How does an antibody grip a largely helical surface on which charged and nonpolar side chains lie close together? Burying a nonpolar group pays, but stripping water from a charge is costly unless a partner replaces it. Our target is a retrotransposon gag domain-containing protein from Chromera velia CCMP2878, possibly a single domain of it, and our binder is an antibody Fv.

Target sequence: MKYGNKTVQKYTDDFIEKTMQIEDITEANLLHDYLRGLPTDIRLAVKRWGVTGLEAVMTVADEEDQLIRGKRTNGDGHVA

Starting Fv: VH: QVQLVQSGAEVKKPGSSVKVSCKASGYTFTPSMINWVRQAPGQGLEWMGRILLNYGVTDYNGKFKGRVTITADKSTSTAYMELSSLRSEDTAVYYCARTDEEIFVIVYWGQGTLVTVSS VL: DIVMTQTPLSLPVTPGEPASISCRSSKSLLDDDGDTYLYWYLQKPGQSPQLLIYQASNRASGVPDRFSGSGSGTDFTLKISRVEAEDVGVYYCAQGLDGKPTFGGGTKVEIK

Structure prediction before any mutation:
């Protein structure tokens, strides 16, 4: 599954939907597949931070995409 | 120059908690990743966990599950590691260590904090 | 956990002679981008660890060229072409592939 004209959030939702149907897949394989479908700049940002665990990776990927697109919620109070 | 200065040595009784501080200077505290690594006397290095300051994401070594809490205070450029329910085998030097953002490897280490757990 | 195995445990050396330390990982440290998550640290007596080598073969800033790293996959080597007195200490290999860093057991280098 590839990032195309969709947001990372939409990619993530599609990824979860399609992979929920797969029996006997490991989290390591899910994580590998998820990362390979991200845009390269987002994937490398996630890799650079060294984040592990599929949910944490999805969180960071979504926030990096929002940052690039200039989208932020009013509830995000953390600023570097 | 990047510096990480840790709080002083502590002597603790079994069952208590310890909170070690790590104050950063000579760089922007964020964005950064602060790791905690310990070394028991005469032993090797053991990673305990880390905090990614931009996102508030923490990750812990499952060996310490439920006993380690890593936090940070951006206003004072200080990271903290708290270890609860101390045991004698928790006697060690505790290091904070920062990942270099150009090569993405732990490079900058604090001076270490000796925590002695004894009856 | 990725297990990192170092040999030898202790390495007495004669100043001016070469030294070699081996590190083996229980899993390949090479990722799909061609990055190898293998690092070497030196902990001199009474000091914090210091980075020597990152990504198996790159010397960290300020590290003398007598230190070199090599290897791929699961087998890695740190070489010191001519050991000096200041090189004594405990050498650790480390990996960072799975987001949970693990360290080898260390190799104590000392002058004999």
């Amino acid at each position: 599954m590839k990032y195309g004209n969709k947001t990372v959030q939409k990619y993530t939702d599609d990824f979860i939907e399609k992979t929920m149907q797969i029996e006997d897949i490991t989290e390591a394989n899910l994580l590998h597949d998820y990362l390979r479908g991200l845009p390269t700049d987002i994937r490398l940002a996630v890799k650079r931070w060294g984040v592990t665990g599929l949910e944490a990776v999805m969180t960071v990927a979504d926030e990096e995409d929002q940052l690039i697109r200039g989208k932020r919620t009013n509830g995000d109070g953390h600023v570097a | 120059q990047v510096q990480l200065v840790q709080s002083g040595a502590e002597v603790k009784k079994p069952g208590s908690s310890v909170k070690v501080s790590c104050k950063a200077s000579g760089y922007t505290f964020t964005p950064s990743m602060i790791n905690w690594v310990r070394q028991a006397p005469g032993q090797g290095l053991e990673w305990m966990g880390r905090i990614l300051l931009n996102y508030g994401v923490t990750d812990y070594n499952g060996k310490f599950k439920g006993r380690v809490t890593i936090t940070a205070d951006k206003s004072t450029s200080t990271a903290y590691m708290e270890l609860s329910s101390l045991r004698s085998e928790d006697t060690a030097v505790y290091y904070c260590a920062r990942t270099d953002e150009e090569i993405f490897v732990i490079v900058y280490w604090g001076q270490g904090t000796l925590v002695t757990v004894s009856s | 956990d990725i297990v990192m195995t170092q040999t030898p445990l202790s390495l007495p050396v004669t100043p001016g002679e070469p030294a070699s330390i081996s590190c083996r990982s229980s899993k390949s440290l090479l990722d799909d981008d061609g990055d190898t998550y293998l690092y070497w640290y030196l902990q001199k007596p009474g000091q914090s660890p210091q980075l020597l080598i990152y990504q198996a073969s790159n010397r960290a800033s300020g590290v003398p060229d007598r230190f070199s790293g090599s290897g791929s996959g699961t087998d890695f080597t740190l070489k010191i072409s001519r050991v000096e007195a200041e090189d004594v200490g405990v050498y650790y290999c480390a990996q960072g592939l799975d987001g949970k860093p693990t360290f080898g057991g260390g190799t104590k280098v000392e002058i004999k």

All structures and effects here are model predictions, untested by experiment. H: and L: mark the binder's heavy and light chains, and unprefixed residues belong to the target. Numbering runs sequentially along each chain. Each mutant is built on and compared with the current lead, initially the starting Fv, whose placement on the target is uncertain.

## Two heavy-chain aromatics

Problem: What happens when H:Y55I/H:F104E removes rings from CDR-H2 and CDR-H3?

Solution: The pair is predicted to destabilize the complex and is dropped. Neither version docks convincingly, so we cannot point to a lost contact or blame either swap.

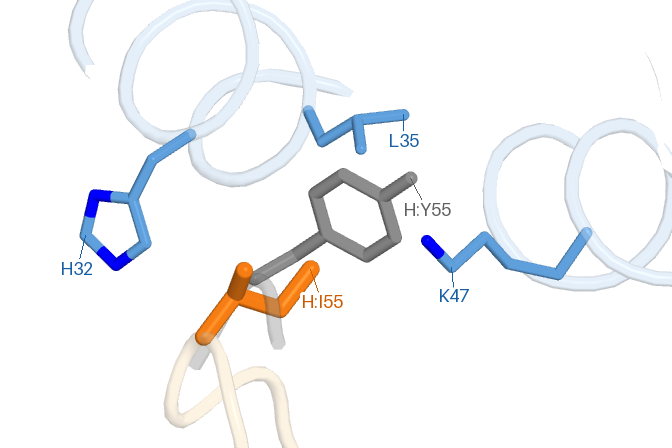
H:Y55I near target His32, Leu35 and Lys47, with the old binder overlaid on the new pose (old side chain gray, new orange, target blue). These views use one predicted model apiece and draw its polar contacts as dashes; the text goes by what most predictions agree on, which may be fewer bonds.

## Threonine in CDR-L1

Problem: Does L:D35T, trading a negative charge for a hydroxyl, help?

Solution: It is computed to be unfavorable, and L:Asp35 stays. The charge may matter, but with no reliable pose we cannot name its partner.

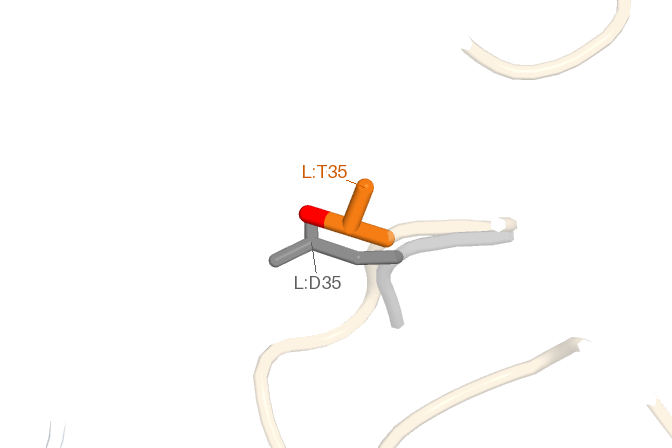
L:D35T, with the old binder overlaid on the new pose and no target residue close enough to draw.

## An amide in CDR-H3

Problem: How does H:F104N fare on its own?

Solution: This swap is predicted to destabilize the complex, so we keep H:Phe104. Both polar replacements tried here appear in losing mutants, suggesting that the ring is useful, though the docking is too uncertain to show why.

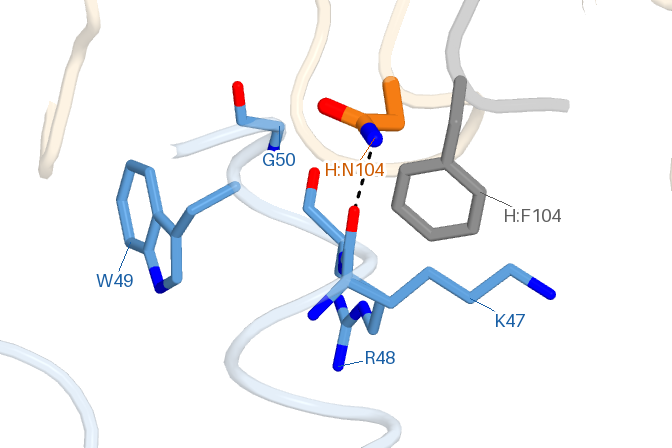
H:F104N with target Lys47, Arg48, Trp49 and Gly50.

## Tryptophan and serine

Problem: H:Y55W/L:D32S enlarges a CDR-H2 ring and removes a CDR-L1 charge. What follows?

Solution: The combination is computed to be unfavorable and is set aside. The binder still has no settled position, and the two effects cannot be separated.

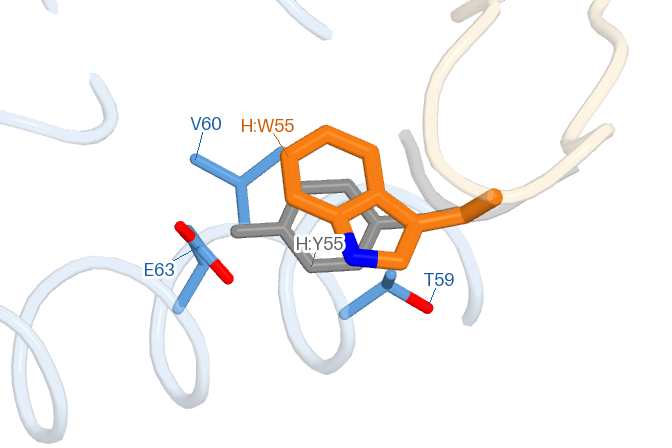
H:Y55W near target Thr59, Val60 and Glu63, with the old binder overlaid on the new pose.

## Neighboring aspartates

Problem: What if L:D32S/L:D33N neutralizes adjacent acids in CDR-L1?

Solution: The change is predicted to destabilize the complex, and both aspartates remain. Weaker attraction to the target's basic residues is plausible, but no dependable contacts confirm it.

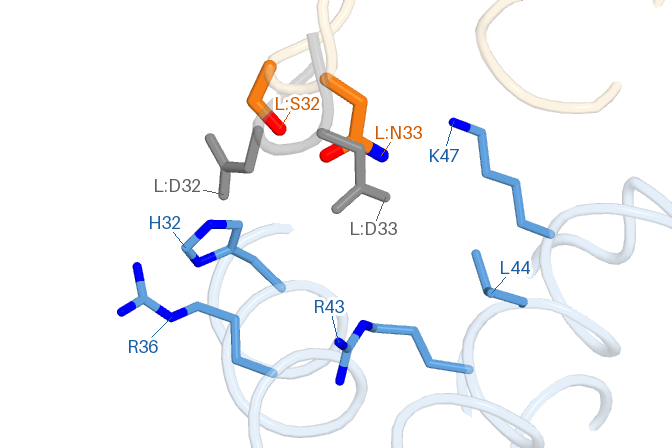
L:D32S/L:D33N with target His32, Arg36, Arg43, Leu44 and Lys47.

## Proline in CDR-H2

Problem: What does H:Y55P do?

Solution: It is predicted to stabilize the complex and becomes the current lead. A credible pose now emerges, with H:Pro55 resting against Thr59. Proline's nonpolar ring may suit the threonine methyl group, or its restricted backbone may reshape the loop. Without a clear earlier pose, both ideas remain inferences.

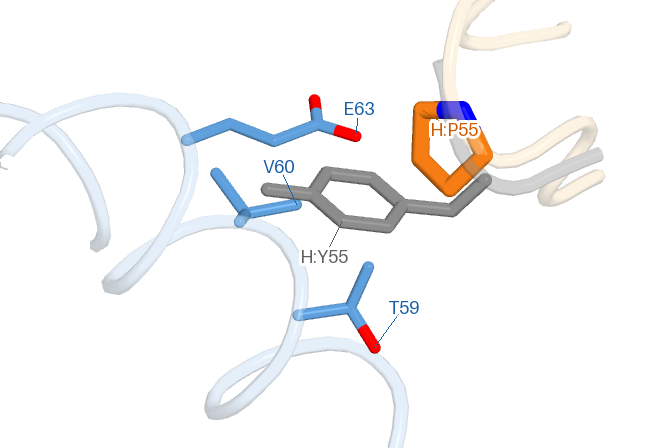
H:Y55P near target Thr59, Val60 and Glu63, with the old binder overlaid on the new pose.

## Longer light-chain residues

Problem: L:D32E/L:G99N lengthens a CDR-L1 acid and gives a CDR-L3 glycine a side chain. Is that useful?

Solution: The mutant is computed to be unfavorable and is discarded. In the current lead, L:Asp32 forms salt bridges with Arg36 and Lys47, while L:Gly99 grazes Gly50. After the swaps, the pose becomes uncertain. Glutamate may misplace the charge, or asparagine may crowd the target loop.

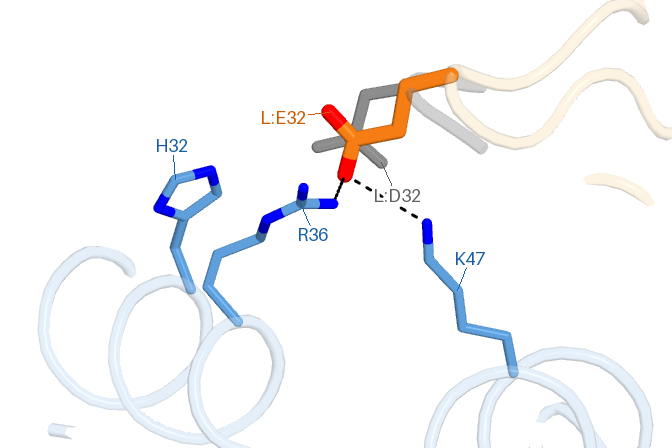
L:D32E with target His32, Arg36 and Lys47.

## One more carbon

Problem: Can a change as small as H:V57I in CDR-H2 matter?

Solution: Yes, it is predicted to stabilize the complex, and we carry it forward. H:Val57 only brushes Ala56, whereas H:Ile57 packs against Ala56 and Thr59. The extra reach probably fills space beside these small helix residues. Elsewhere, H:Pro31 gains contact with Leu67.

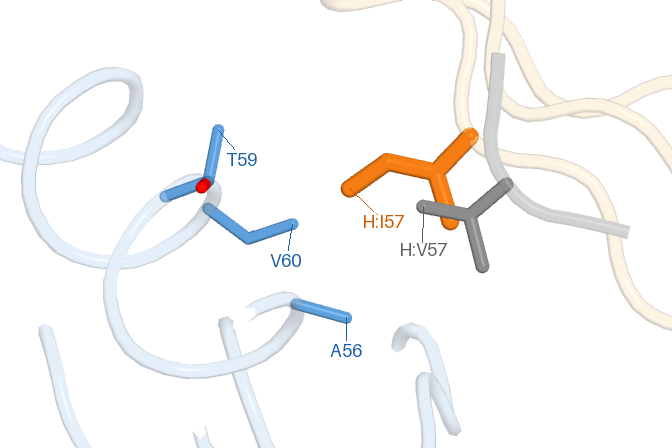
H:V57I with target Ala56, Thr59 and Val60.

## Arginine and tryptophan

Problem: What comes of H:N54R/L:D31W, which puts large residues into CDR-H2 and CDR-L1?

Solution: This pair is computed to be strongly unfavorable and is rejected. H:Asn54 lightly touches Glu63, and L:Asp31 lies against Lys47 in a salt bridge. The mutant has no trustworthy pose. Arginine might in principle pair with Glu63, but tryptophan cannot supply the charge that complements Lys47. Either swap could contribute to the loss.

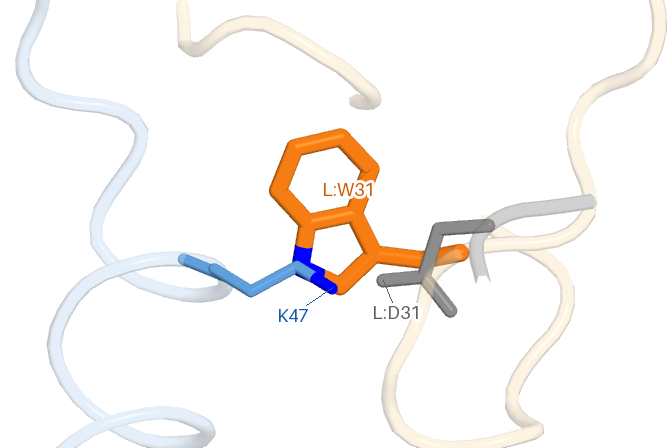
L:D31W near target Lys47, with the mutant overlaid on the earlier pose.

## Reversing a charge

Problem: What is the effect of L:D31K alone?

Solution: It is predicted to destabilize the complex greatly, so L:Asp31 stays. Its salt-bridge partner, Lys47, would now face another positive charge, and the docking loses definition. This single swap supports the inference that the position needs an acid.

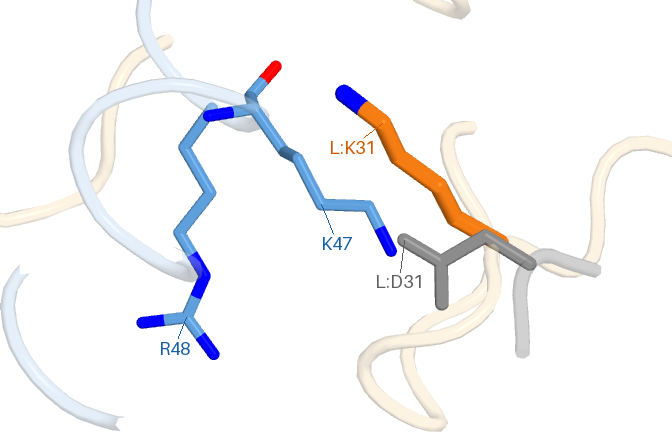
L:D31K near target Lys47 and Arg48, with the mutant overlaid on the earlier pose.

## An acid on each chain

Problem: How does the complex respond to H:D59N/L:D33F, in CDR-H2 and CDR-L1?

Solution: The swaps are computed to be highly unfavorable, and neither is kept. H:Asp59 hydrogen-bonds to Thr52. L:Asp33 forms salt bridges with Arg36, Arg43 and Lys47 and packs against Arg43 and Leu44. No clear pose survives. Asparagine can still hydrogen-bond, whereas phenylalanine cannot balance a positive cluster, making L:D33F the likelier, though unproven, cause.

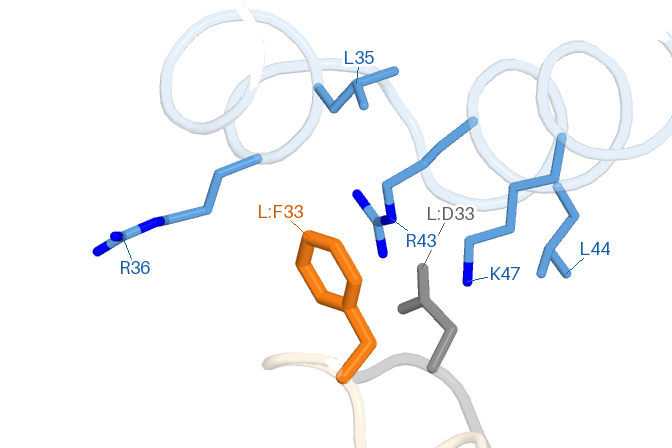
L:D33F with target Leu35, Arg36, Arg43, Leu44 and Lys47.

## Close chemical relatives

Problem: Are the conservative swaps H:D59E/L:D35N interchangeable with the originals?

Solution: No, together they are predicted to destabilize the complex severely, and the current lead stands. H:Asp59 bonds to Thr52 and L:Asp35 pairs with Arg48, but the mutant cannot be placed reliably. Extra length may spoil the hydrogen bond, and an amide cannot form the salt bridge. The latter fits the earlier L:D35T result.

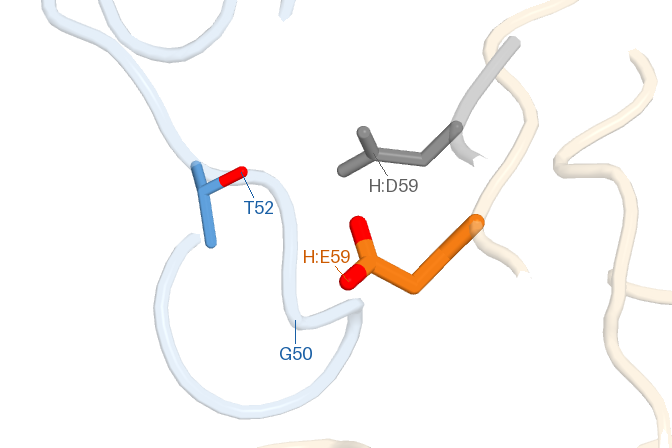
H:D59E with target Gly50 and Thr52.

## Amide and guanidinium

Problem: Where does L:D31N/L:Y37R, within CDR-L1, take us?

Solution: To a mutant computed to be very unfavorable, which we leave behind. L:Asp31 pairs with Lys47, and L:Tyr37 skims Lys47 and Arg48. Removing an acid and adding a base beside these positive residues probably explains why the pose becomes doubtful, although we cannot divide the blame.

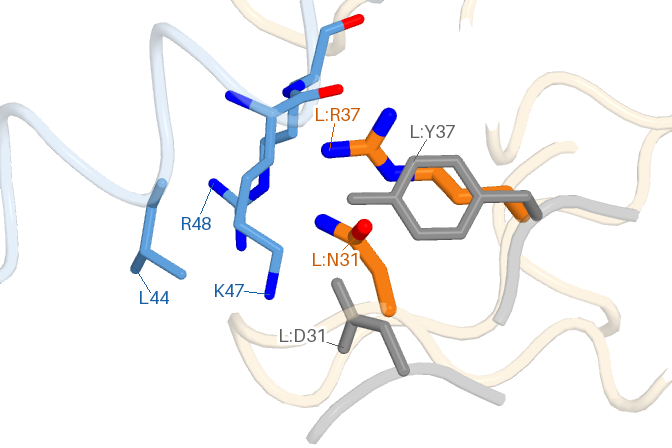
L:D31N/L:Y37R near target Leu44, Lys47 and Arg48, with the mutant overlaid on the earlier pose.

## Replacing prolines

Problem: What happens when H:P31M/H:P55F replaces prolines in CDR-H1 and CDR-H2?

Solution: The pair is predicted to stabilize the complex and gives the new current lead. H:Pro31 packs on Leu67, while flexible H:Met31 instead reaches Trp49, Val60 and Glu63. H:Phe55 retains the contacts H:Pro55 has by now with Thr59 and Glu63, and H:Leu52 loses its packing on Trp49. Broader nonpolar coverage may explain the gain, but neither swap is isolated. Evidently, position 55 does not require proline.

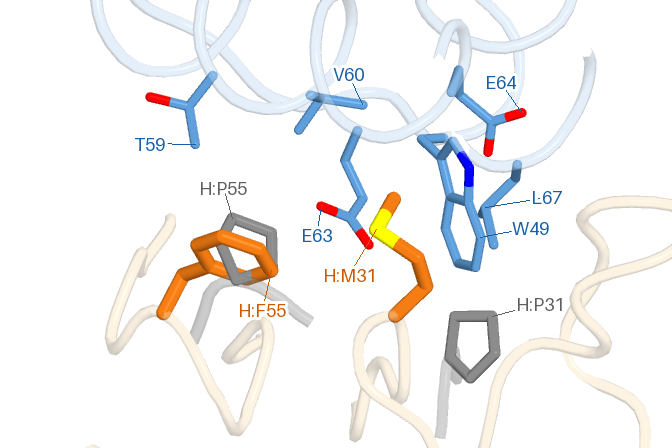
H:P31M/H:P55F with target Trp49, Thr59, Val60, Glu63, Glu64 and Leu67.

## Moving bulk within CDR-H1

Problem: H:F29S/H:S32L shrinks one residue and enlarges another. What is the result?

Solution: It is computed to be favorable, and both swaps are retained. Neither position touches the target consistently, before or after, and L:Asp33 loses its packing against Arg43 while keeping the salt bridge. The contacts do not explain the gain; a change in loop shape is one possibility.

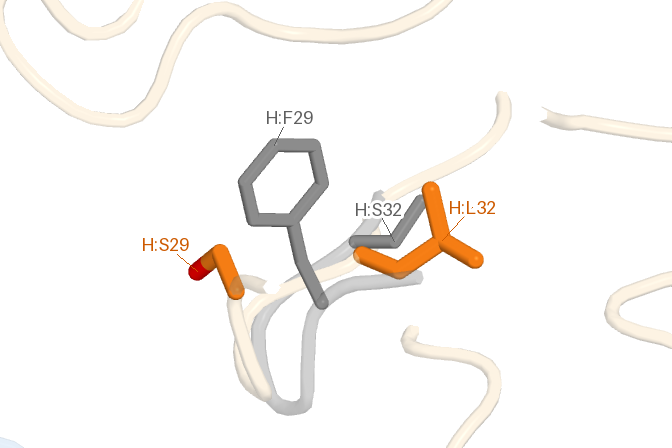
H:F29S/H:S32L, with no target residue close enough to draw.

## What the target asks of a binder

The best design overall carries H:F29S/H:P31M/H:S32L/H:Y55F/H:V57I. It is predicted to form a far more favorable complex than the starting Fv, with moderate confidence in the interface.

Final Fv: VH: QVQLVQSGAEVKKPGSSVKVSCKASGYTSTMLMINWVRQAPGQGLEWMGRILLNFGITDYNGKFKGRVTITADKSTSTAYMELSSLRSEDTAVYYCARTDEEIFVIVYWGQGTLVTVSS VL: DIVMTQTPLSLPVTPGEPASISCRSSKSLLDDDGDTYLYWYLQKPGQSPQLLIYQASNRASGVPDRFSGSGSGTDFTLKISRVEAEDVGVYYCAQGLDGKPTFGGGTKVEIK

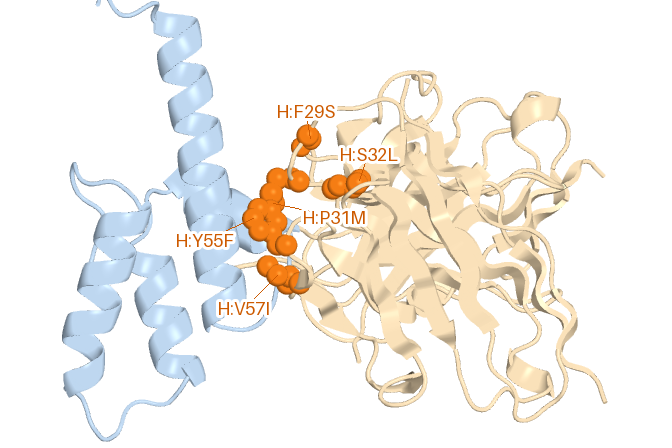
The final complex, with the target pale blue, the binder pale orange and side chains that differ from the start as orange spheres.

The predictions favor an acidic CDR-L1 facing the target's basic patch: L:Asp31 with Lys47, L:Asp33 with Arg36, Arg43 and Lys47, and L:Asp35 with Arg48, against which L:Tyr37 also packs.

From the heavy chain, they favor mostly nonpolar packing. H:Met31, H:Met33, H:Thr99, H:Glu101 and H:Phe104 surround Trp49, with H:Phe104 also covering Ala45 and Arg48. H:Phe55 and H:Ile57 lie along the helix bearing Ala56, Thr59 and Glu63. Hydrogen bonds run from H:Thr30 to Glu63, from H:Arg50 to the Gly50 backbone and from H:Asp59 to Thr52.

The models argue against neutralizing or reversing the CDR-L1 charges and against making H:Phe104 polar. On the evidence of paired swaps only, they also discourage lengthening L:Asp32 or H:Asp59 and adding positive charge beside Lys47 and Arg48.